# Side chains at a minibinder's interface with YbeY

The target was endoribonuclease YbeY from Alphaproteobacteria.

Target sequence: MITVELQTVCPDWPQDQGHPLAERCAAILGAEMPEVSGVIALRLTDDTELQALNKSFRGKDTPTNVLSFPADPFSTPPGEDLFLGDIAIAYGVCAREAEARAFPLDRHLAHLILHGFLHLLGYDHQSDADAAVMEDLEATLMDRLGYGNPYAGDEASS

Starting binder sequence: QLYYNFPFQQARNFIKYARMFLEENKDSDDEDIKEFKRLFLEIIQKEDPTYEEWEELKEMLRKLIQ

Predicted structure:
Amino acid sequence: MITVELQTVCPDWPQDQGHPLAERCAAILGAEMPEVSGVIALRLTDDTELQALNKSFRGKDTPTNVLSFPADPFSTPPGEDLFLGDIAIAYGVCAREAEARAFPLDRHLAHLILHGFLHLLGYDHQSDADAAVMEDLEATLMDRLGYGNPYAGDEASS
Amino acid sequence: QLYYNFPFQQARNFIKYARMFLEENKDSDDEDIKEFKRLFLEIIQKEDPTYEEWEELKEMLRKLIQ
């Protein structure tokens, strides 16, 4: 079972979207991967915080939409449920991307949440093959949420 | 509350883990445990610990547990 602990620190995020959406994303992922269990911390924040984190942990002084920080051996205190990691999502980048794609904000937020979840589980997109696996899984999960394939209009050029 | 120290919940979890480890070893004469305790208490009292300081603490604890 996957549990999400949500913190909304940027007031621009709609109050009603974050928690129910994060729970649905966790439920859909848990159904797809029943062997995975643990706690994910999700932080809905702003561009300034994501830019600072991106600089500190990736060496890139630019805003980004989502960052994932997989848990290390010390992230689960003895006797507690397995901690899977932290995810941070930037409101301004998320909102601008949603607007550019003509998506509702909740649809794009769902995609970024699932993207972050998959990174915590060890998926990546460093190669074309890894990207295809991750994108196919994201598409499956988004369809189960009722949002449709996020990559249908953005078919990657090969 | 410093967003460039550790990501959010992981920082709180590490502090909890380290405190539990030190409590379990409170009577230890091991010099590496004593050094970890000294540095841990020094760093967590700072207003703005660096990423490198957190990574040093994590590496020290990793070696002590293994």

Every structure and every change in binding described here was predicted, not measured.

## The target's F74 loop and D86 strand

With N13D+I65F in place, the binder was predicted to underperform the starting design by a wide margin. In binder helix 1, N13 had hydrogen-bonded to the backbone of target S75 and rested against S75 and P77. In helix 3, I65 had touched target F74. The mutant could not be placed reliably on the target. Aspartate lacks asparagine's hydrogen-bond donor and phenylalanine needs more room than isoleucine, so either swap could have been responsible.

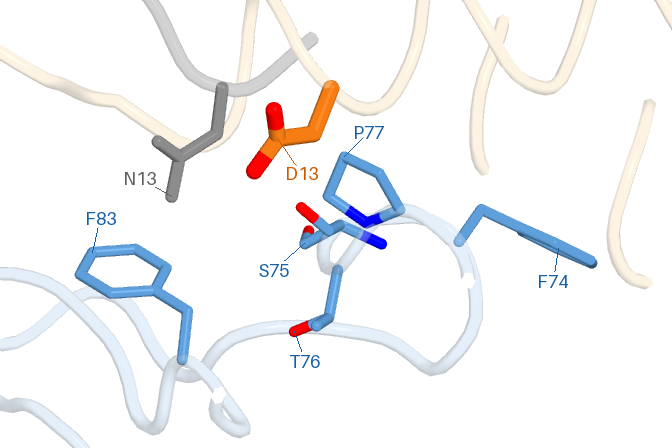
N13D near target S75 and P77, with the old side chain in gray, the new one in orange and target residues in blue. Only one of the repeated predictions is pictured each time, with dashes for its possible hydrogen bonds; the discussion ignores those that don't recur across predictions.

What R62A did, basically, was leave predicted binding as it was. R62, in binder helix 3, had leaned on target F74, and alanine still reached that ring. The long, charged end of arginine seemed to add little. The starting design was retained.

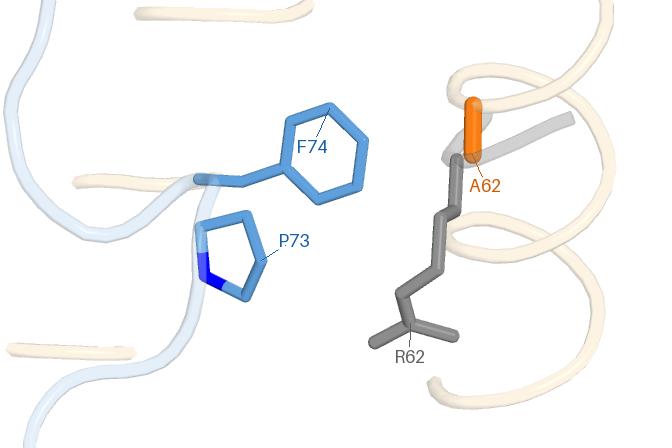
R62A beside target P73 and F74.

The modeled complex suggested that F6Y+Q10M, versus the starting design, greatly tightened binding. In the binder's N-terminal loop, F6 had made no lasting contact, whereas Y6 lay against target F57. In helix 1, Q10 had hydrogen-bonded to target S75 and D86 and to the backbone of F69 and P70. M10 kept only the backbone bond to D86 and settled against F69. Binder F8 also lost touch with target L53 and A88.

Polar groups pay to shed water, so a nonpolar contact can outweigh a hydrogen-bond network. That may have happened here, though the new aromatic contact could also explain the gain. Both swaps were carried forward in the best design so far.

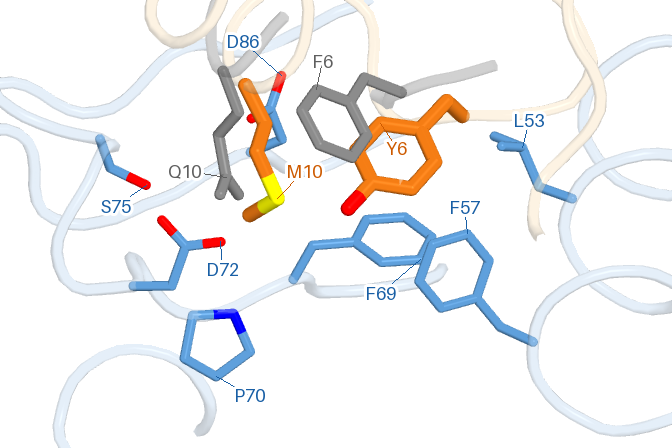
F6Y and Q10M among target F57, F69, S75 and D86.

Let's talk about K16H. It hurt predicted binding relative to the best design so far. K16, in binder helix 1, had touched target P77 and formed a salt bridge with E80. Histidine, shorter and mostly uncharged, kept P77 but lost the bridge, a likely cause of the decline. Binder Y6 and P7 also came away from target F57.

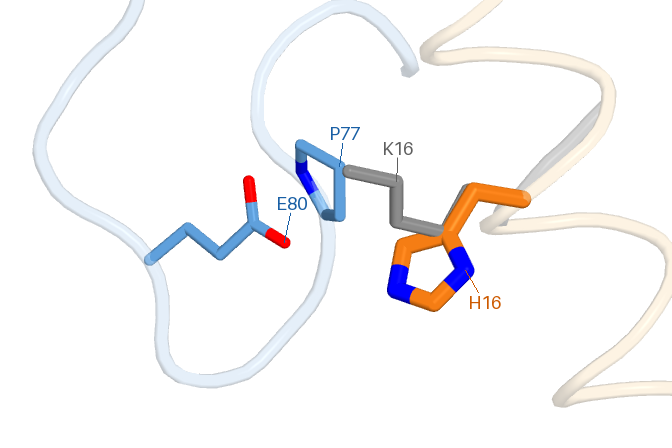
K16H beside target P77 and E80.

## The binder's N-terminal loop

With N5I+E24A in place, the binder appeared in the model to fall far short of the best design so far. N5 had only grazed the target helix at A52, L53, S56 and F57, and I5 was similarly loose against E49, L53 and F57. Position 24, in helix 1, had no regular target contact in either form. Binder Y4 lost target E49, while M10 gained target F83. These small shifts did not explain so large a drop.

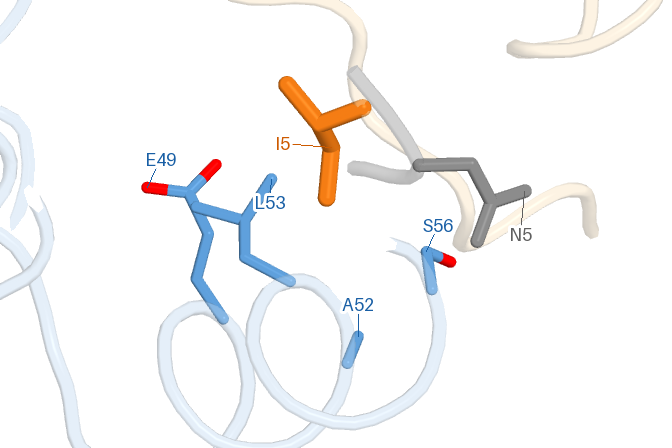
N5I near target E49, A52, L53 and S56.

What Y6M+L41E did was reduce predicted binding. Binder Y6 had sat against target F57, which methionine merely brushed. Position 41, in helix 2, stayed off the interface. New contacts, including a hydrogen bond from binder N5 to target S56, did not compensate. A flat ring may suit F57 better than a flexible chain, but replacing a leucine with a charge could also have unsettled the binder's fold.

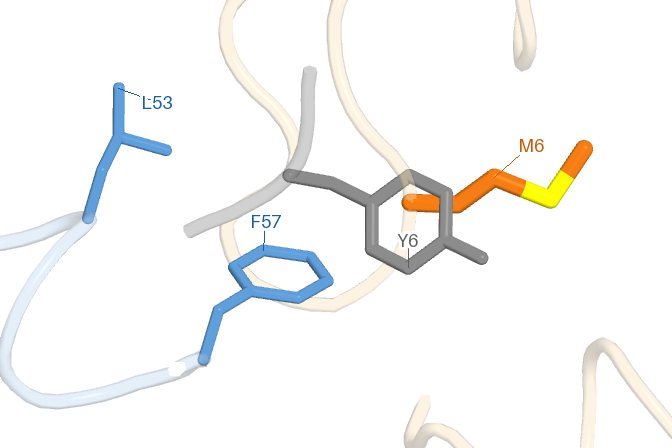
Y6M near target L53 and F57.

## The faces of helices 1 and 3

The model suggested that Q9D+Y17S, versus the best design so far, loosened binding severely. Both positions lay in binder helix 1. Q9 had touched target A41 and F83 and made a backbone hydrogen bond to D86, while Y17 had covered target F74 and P78. No trustworthy binding arrangement emerged. Aspartate would bring negative charge near D86 and serine would remove a broad ring, and either could have been costly.

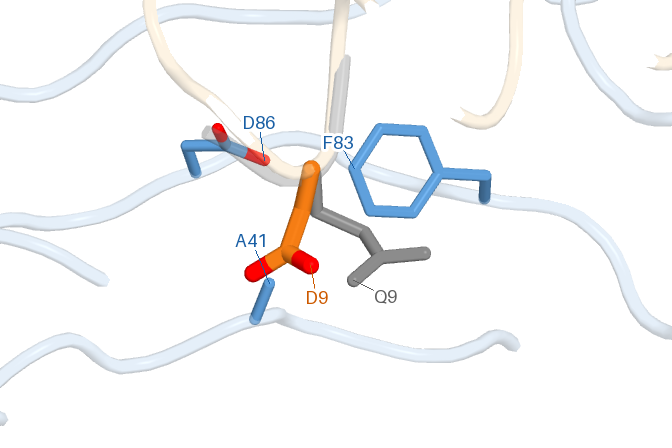
Q9D near target A41, F83 and D86.

Next came Y51F+K58M. It hurt predicted binding badly. In binder helix 3, Y51 had rested on target S56 and F57, and K58 had paired with target D72 while lying along F74. This mutant's position on the target was too uncertain to read contacts from. Methionine resembles lysine's nonpolar stem but cannot form a salt bridge, which offered one explanation, although the tyrosine hydroxyl was removed at the same time.

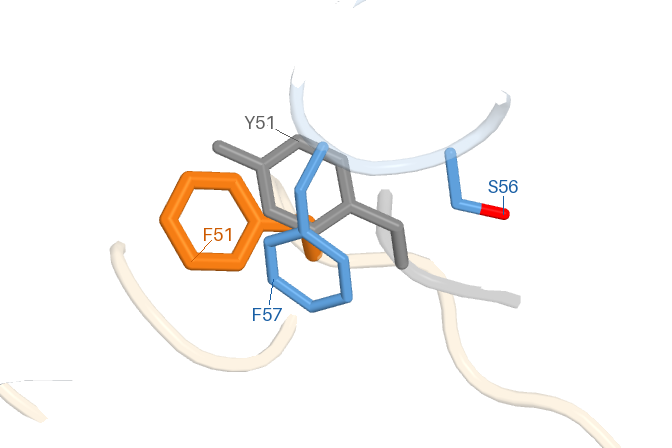
Y51F beside target S56 and F57.

With Q9K+M10K in place, the binder was predicted to do far worse than the best design so far. In helix 1, K9 kept glutamine's contacts and added a salt bridge to target E5. K10 gave up target F69 for a salt bridge to D72 and a hydrogen bond to the P70 backbone. Binder F8 lost target R43, and binder E55 ended up near the like charge of D72. The new bridges probably could not repay these changes and the cost of stripping water from lysine.

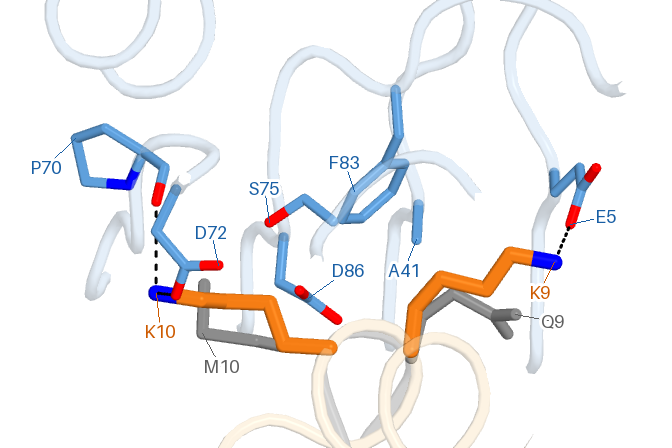
Q9K and M10K among target E5, P70, D72 and D86.

What Y51K did, on its own, was boost predicted binding. In binder helix 3, lysine lay against target S56 and F57 just as tyrosine had, so the contacts did not explain the gain. Possibly its stem supplied enough nonpolar surface while its charge suited a target with many acidic residues. Clearly this position did not require a ring. Y51K joined F6Y and Q10M in the best design so far.

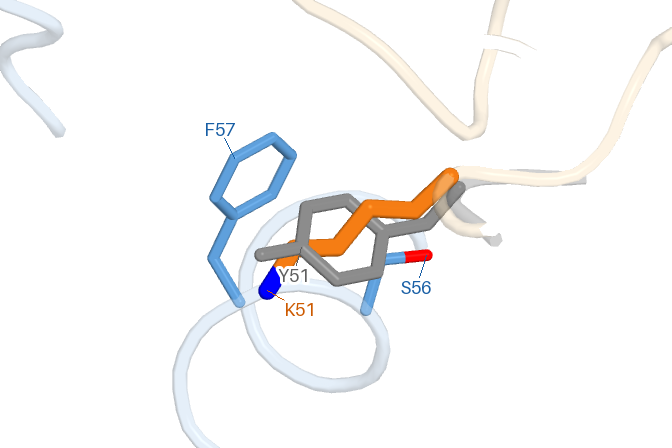
Y51K beside target S56 and F57.

## Around the target's S56 and R43

The modeled complex suggested that N5I+Q45A loosened binding relative to the best design so far. In the binder's N-terminal loop, I5 made a backbone hydrogen bond to target S56, where N5 had only skimmed the helix. Position 45, in helix 2, held no target contact before or after. The added bond gave no clue to the decline.

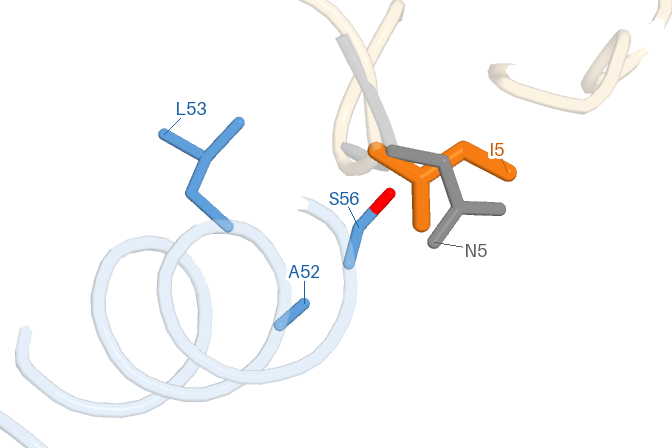
N5I near target A52, L53 and S56.

Consider N5I+F8W. It greatly weakened predicted binding. Binder I5 again bonded to target S56 through the backbone. In helix 1, F8 had rested against target Q7 and R43, and W8 kept R43 while hydrogen-bonding to Q7. The larger ring may have fitted awkwardly, but its effect could not be separated from that of N5I.

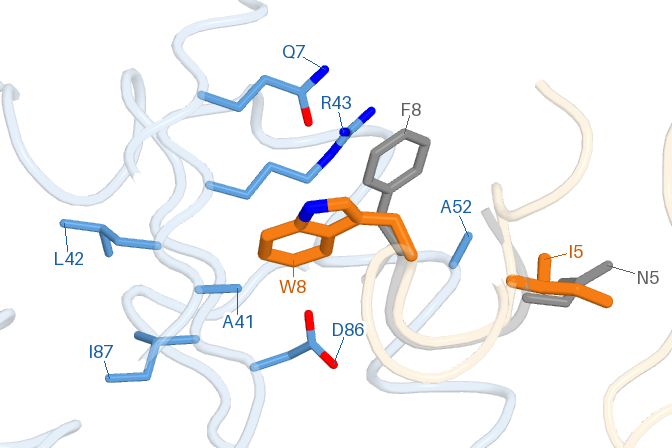
F8W and N5I near target Q7, R43, A52 and D86.

With N5I+I65T in place, the modeled binder trailed far behind the best design so far. Binder I5 remained at the fringe of target L53, S56 and F57. In helix 3, T65 only brushed target F74, as I65 now did, and binder M10 gained target F83. The contacts offered no explanation. Asparagine can adopt loop conformations that branched isoleucine resists, and threonine is a poor helix former, so the cost may have arisen within the binder.

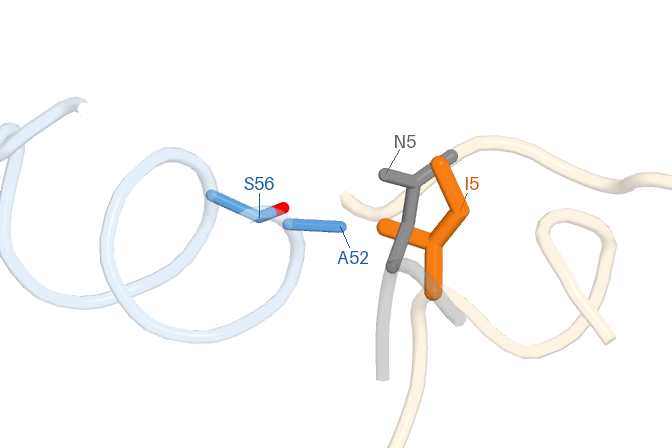
N5I near target A52 and S56.

## Helix 2 and the aromatic residues of helix 1

What E31P did was leave predicted binding about where it stood. Neither residue engaged the target from this position in binder helix 2. Proline often disrupts helices but seemed tolerated here. The swap was not kept.

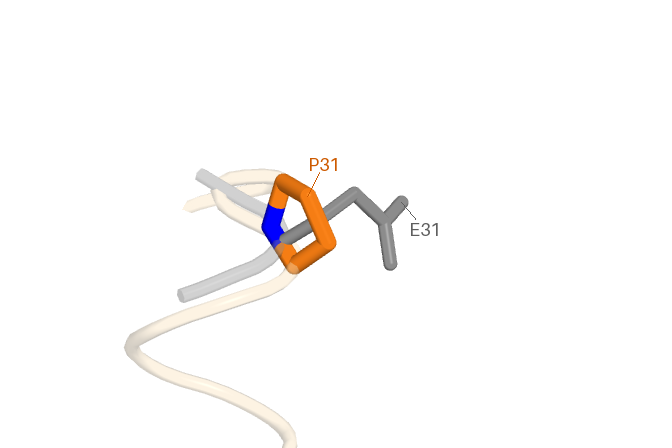
E31P, with no target residue close enough to be drawn.

The model suggested that Y17W+K58N, versus the best design so far, loosened binding sharply. In binder helix 1, W17 added target T76 and P77 to tyrosine's contacts with F74 and P78. In helix 3, N58 still touched F74 but lost the salt bridge to target D72. The N-terminal loop shifted too, with Y6 leaving target F57. The missing bridge was a plausible cause, though tryptophan's bulk may also have displaced the binder.

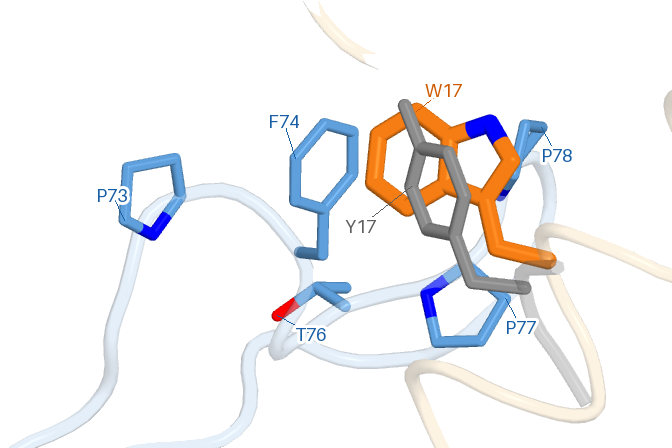
Y17W against target F74, T76, P77 and P78.

Let's turn to F8T+M20F, both in binder helix 1. The pair hurt predicted binding. T8 hydrogen-bonded to target R43 but lost phenylalanine's broader contact with Q7 and R43. F20 touched target P78 as methionine had, and binder K51 gained a hydrogen bond to the target S56 backbone. Losing the ring at position 8 may have outweighed the new bonds, although neither swap was tried alone.

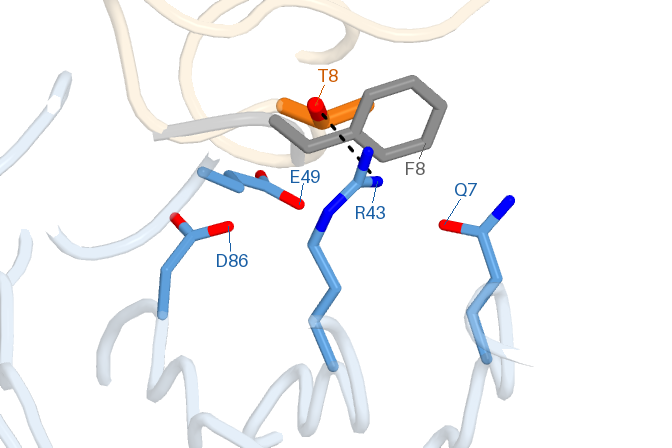
F8T near target Q7, R43, E49 and D86.

With L39E in place, the binder was predicted to roughly match the best design so far. This helix 2 position made no sustained target contact as leucine or glutamate, so the new charge had no evident partner there. The swap was left behind.

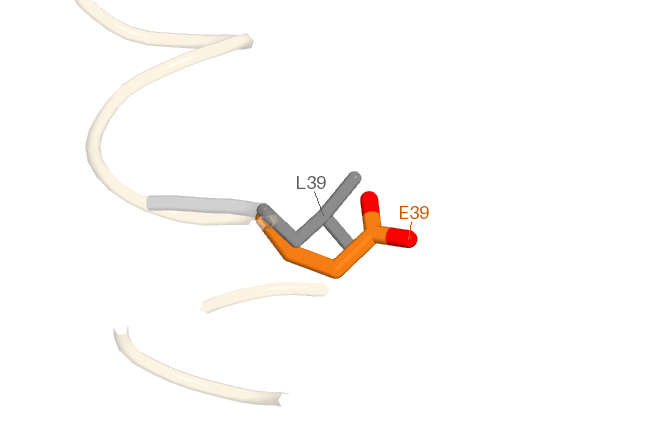
L39E, with no target residue close enough to be drawn.

What F14A+K58S did was greatly reduce predicted binding. Binder F14 in helix 1 and K58 in helix 3 had both pressed on target F74, and K58 had also paired with D72. Neither small replacement held on to the target. Binder L61 lost F74 as well, and N13 lost its close fit to S75. Extra contacts from M10 and Y17 did not compensate, probably because the cluster around F74 had been dismantled.

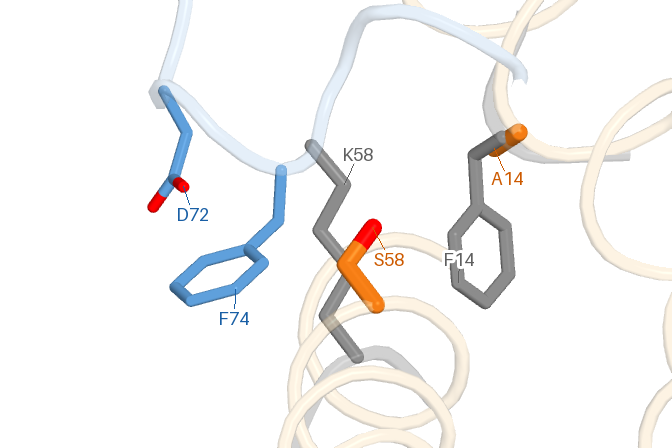
F14A and K58S beside target D72 and F74.

The modeled complex suggested that Q45A alone did not appreciably change binding, and it was not kept. This position in binder helix 2 stayed clear of the target. Since N5I+Q45A had fared worse on the same background, the result pointed to N5I as the harmful member of that pair.

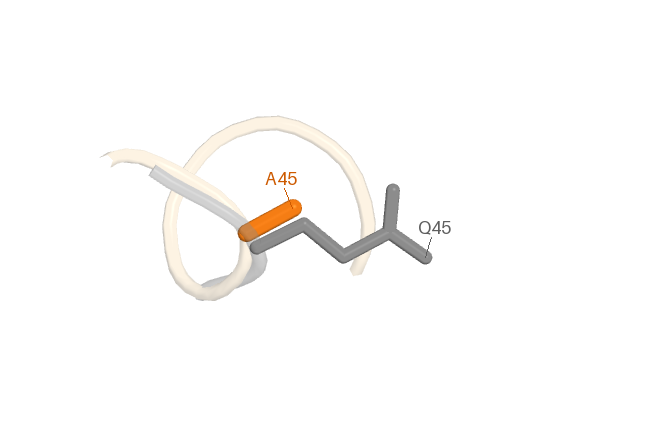
Q45A, with no target residue close enough to be drawn.

## The interface as a whole

The best design overall carried F6Y+Q10M+Y51K. It was predicted to bind far better than the starting design, and its interface was modeled with confidence.

Final binder sequence: QLYYNYPFQMARNFIKYARMFLEENKDSDDEDIKEFKRLFLEIIQKEDPTKEEWEELKEMLRKLIQ

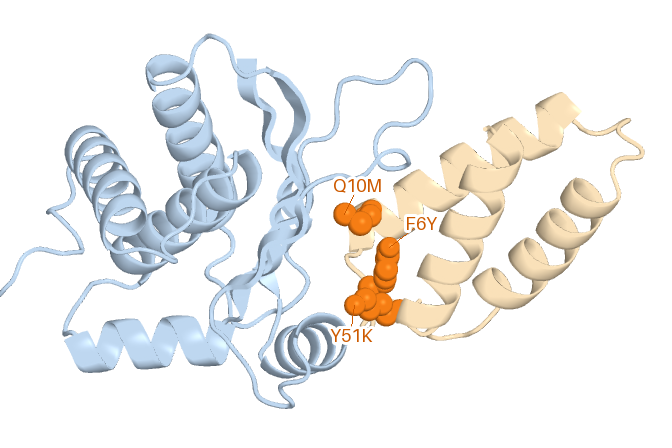
The final complex, with the target in pale blue, the binder in pale orange and the side chains that differ from the start as orange spheres.

The predictions favored a binder that covered the target's exposed aromatic and proline rings. Target F74 was surrounded by binder F14, Y17, K58, L61 and R62, of which R62 could shrink without evident cost. Binder N13, K16, Y17 and M20 followed the same target loop from S75 to P78. Target F57 was met by Y6, P7 and K51, where lysine outperformed tyrosine. Near target D86, binder positions 9 and 10 made backbone hydrogen bonds, and the favored arrangement had glutamine at 9, nonpolar methionine at 10 against F69, and phenylalanine at 8 against Q7 and R43.

Positive charge was favored at binder K16, opposite target E80, and probably at K58, opposite D72. Every mutant that replaced K58 fared far worse, though each carried a second swap.

The predictions argued against isoleucine at binder position 5 and, less directly because the swaps came in pairs, against charges at 9, 10 and 13 or small side chains at 8, 14 and 17. The single swaps in helix 2 made little difference. Extra hydrogen bonds and salt bridges did not reliably improve predicted binding, especially when they came at the expense of nonpolar contact.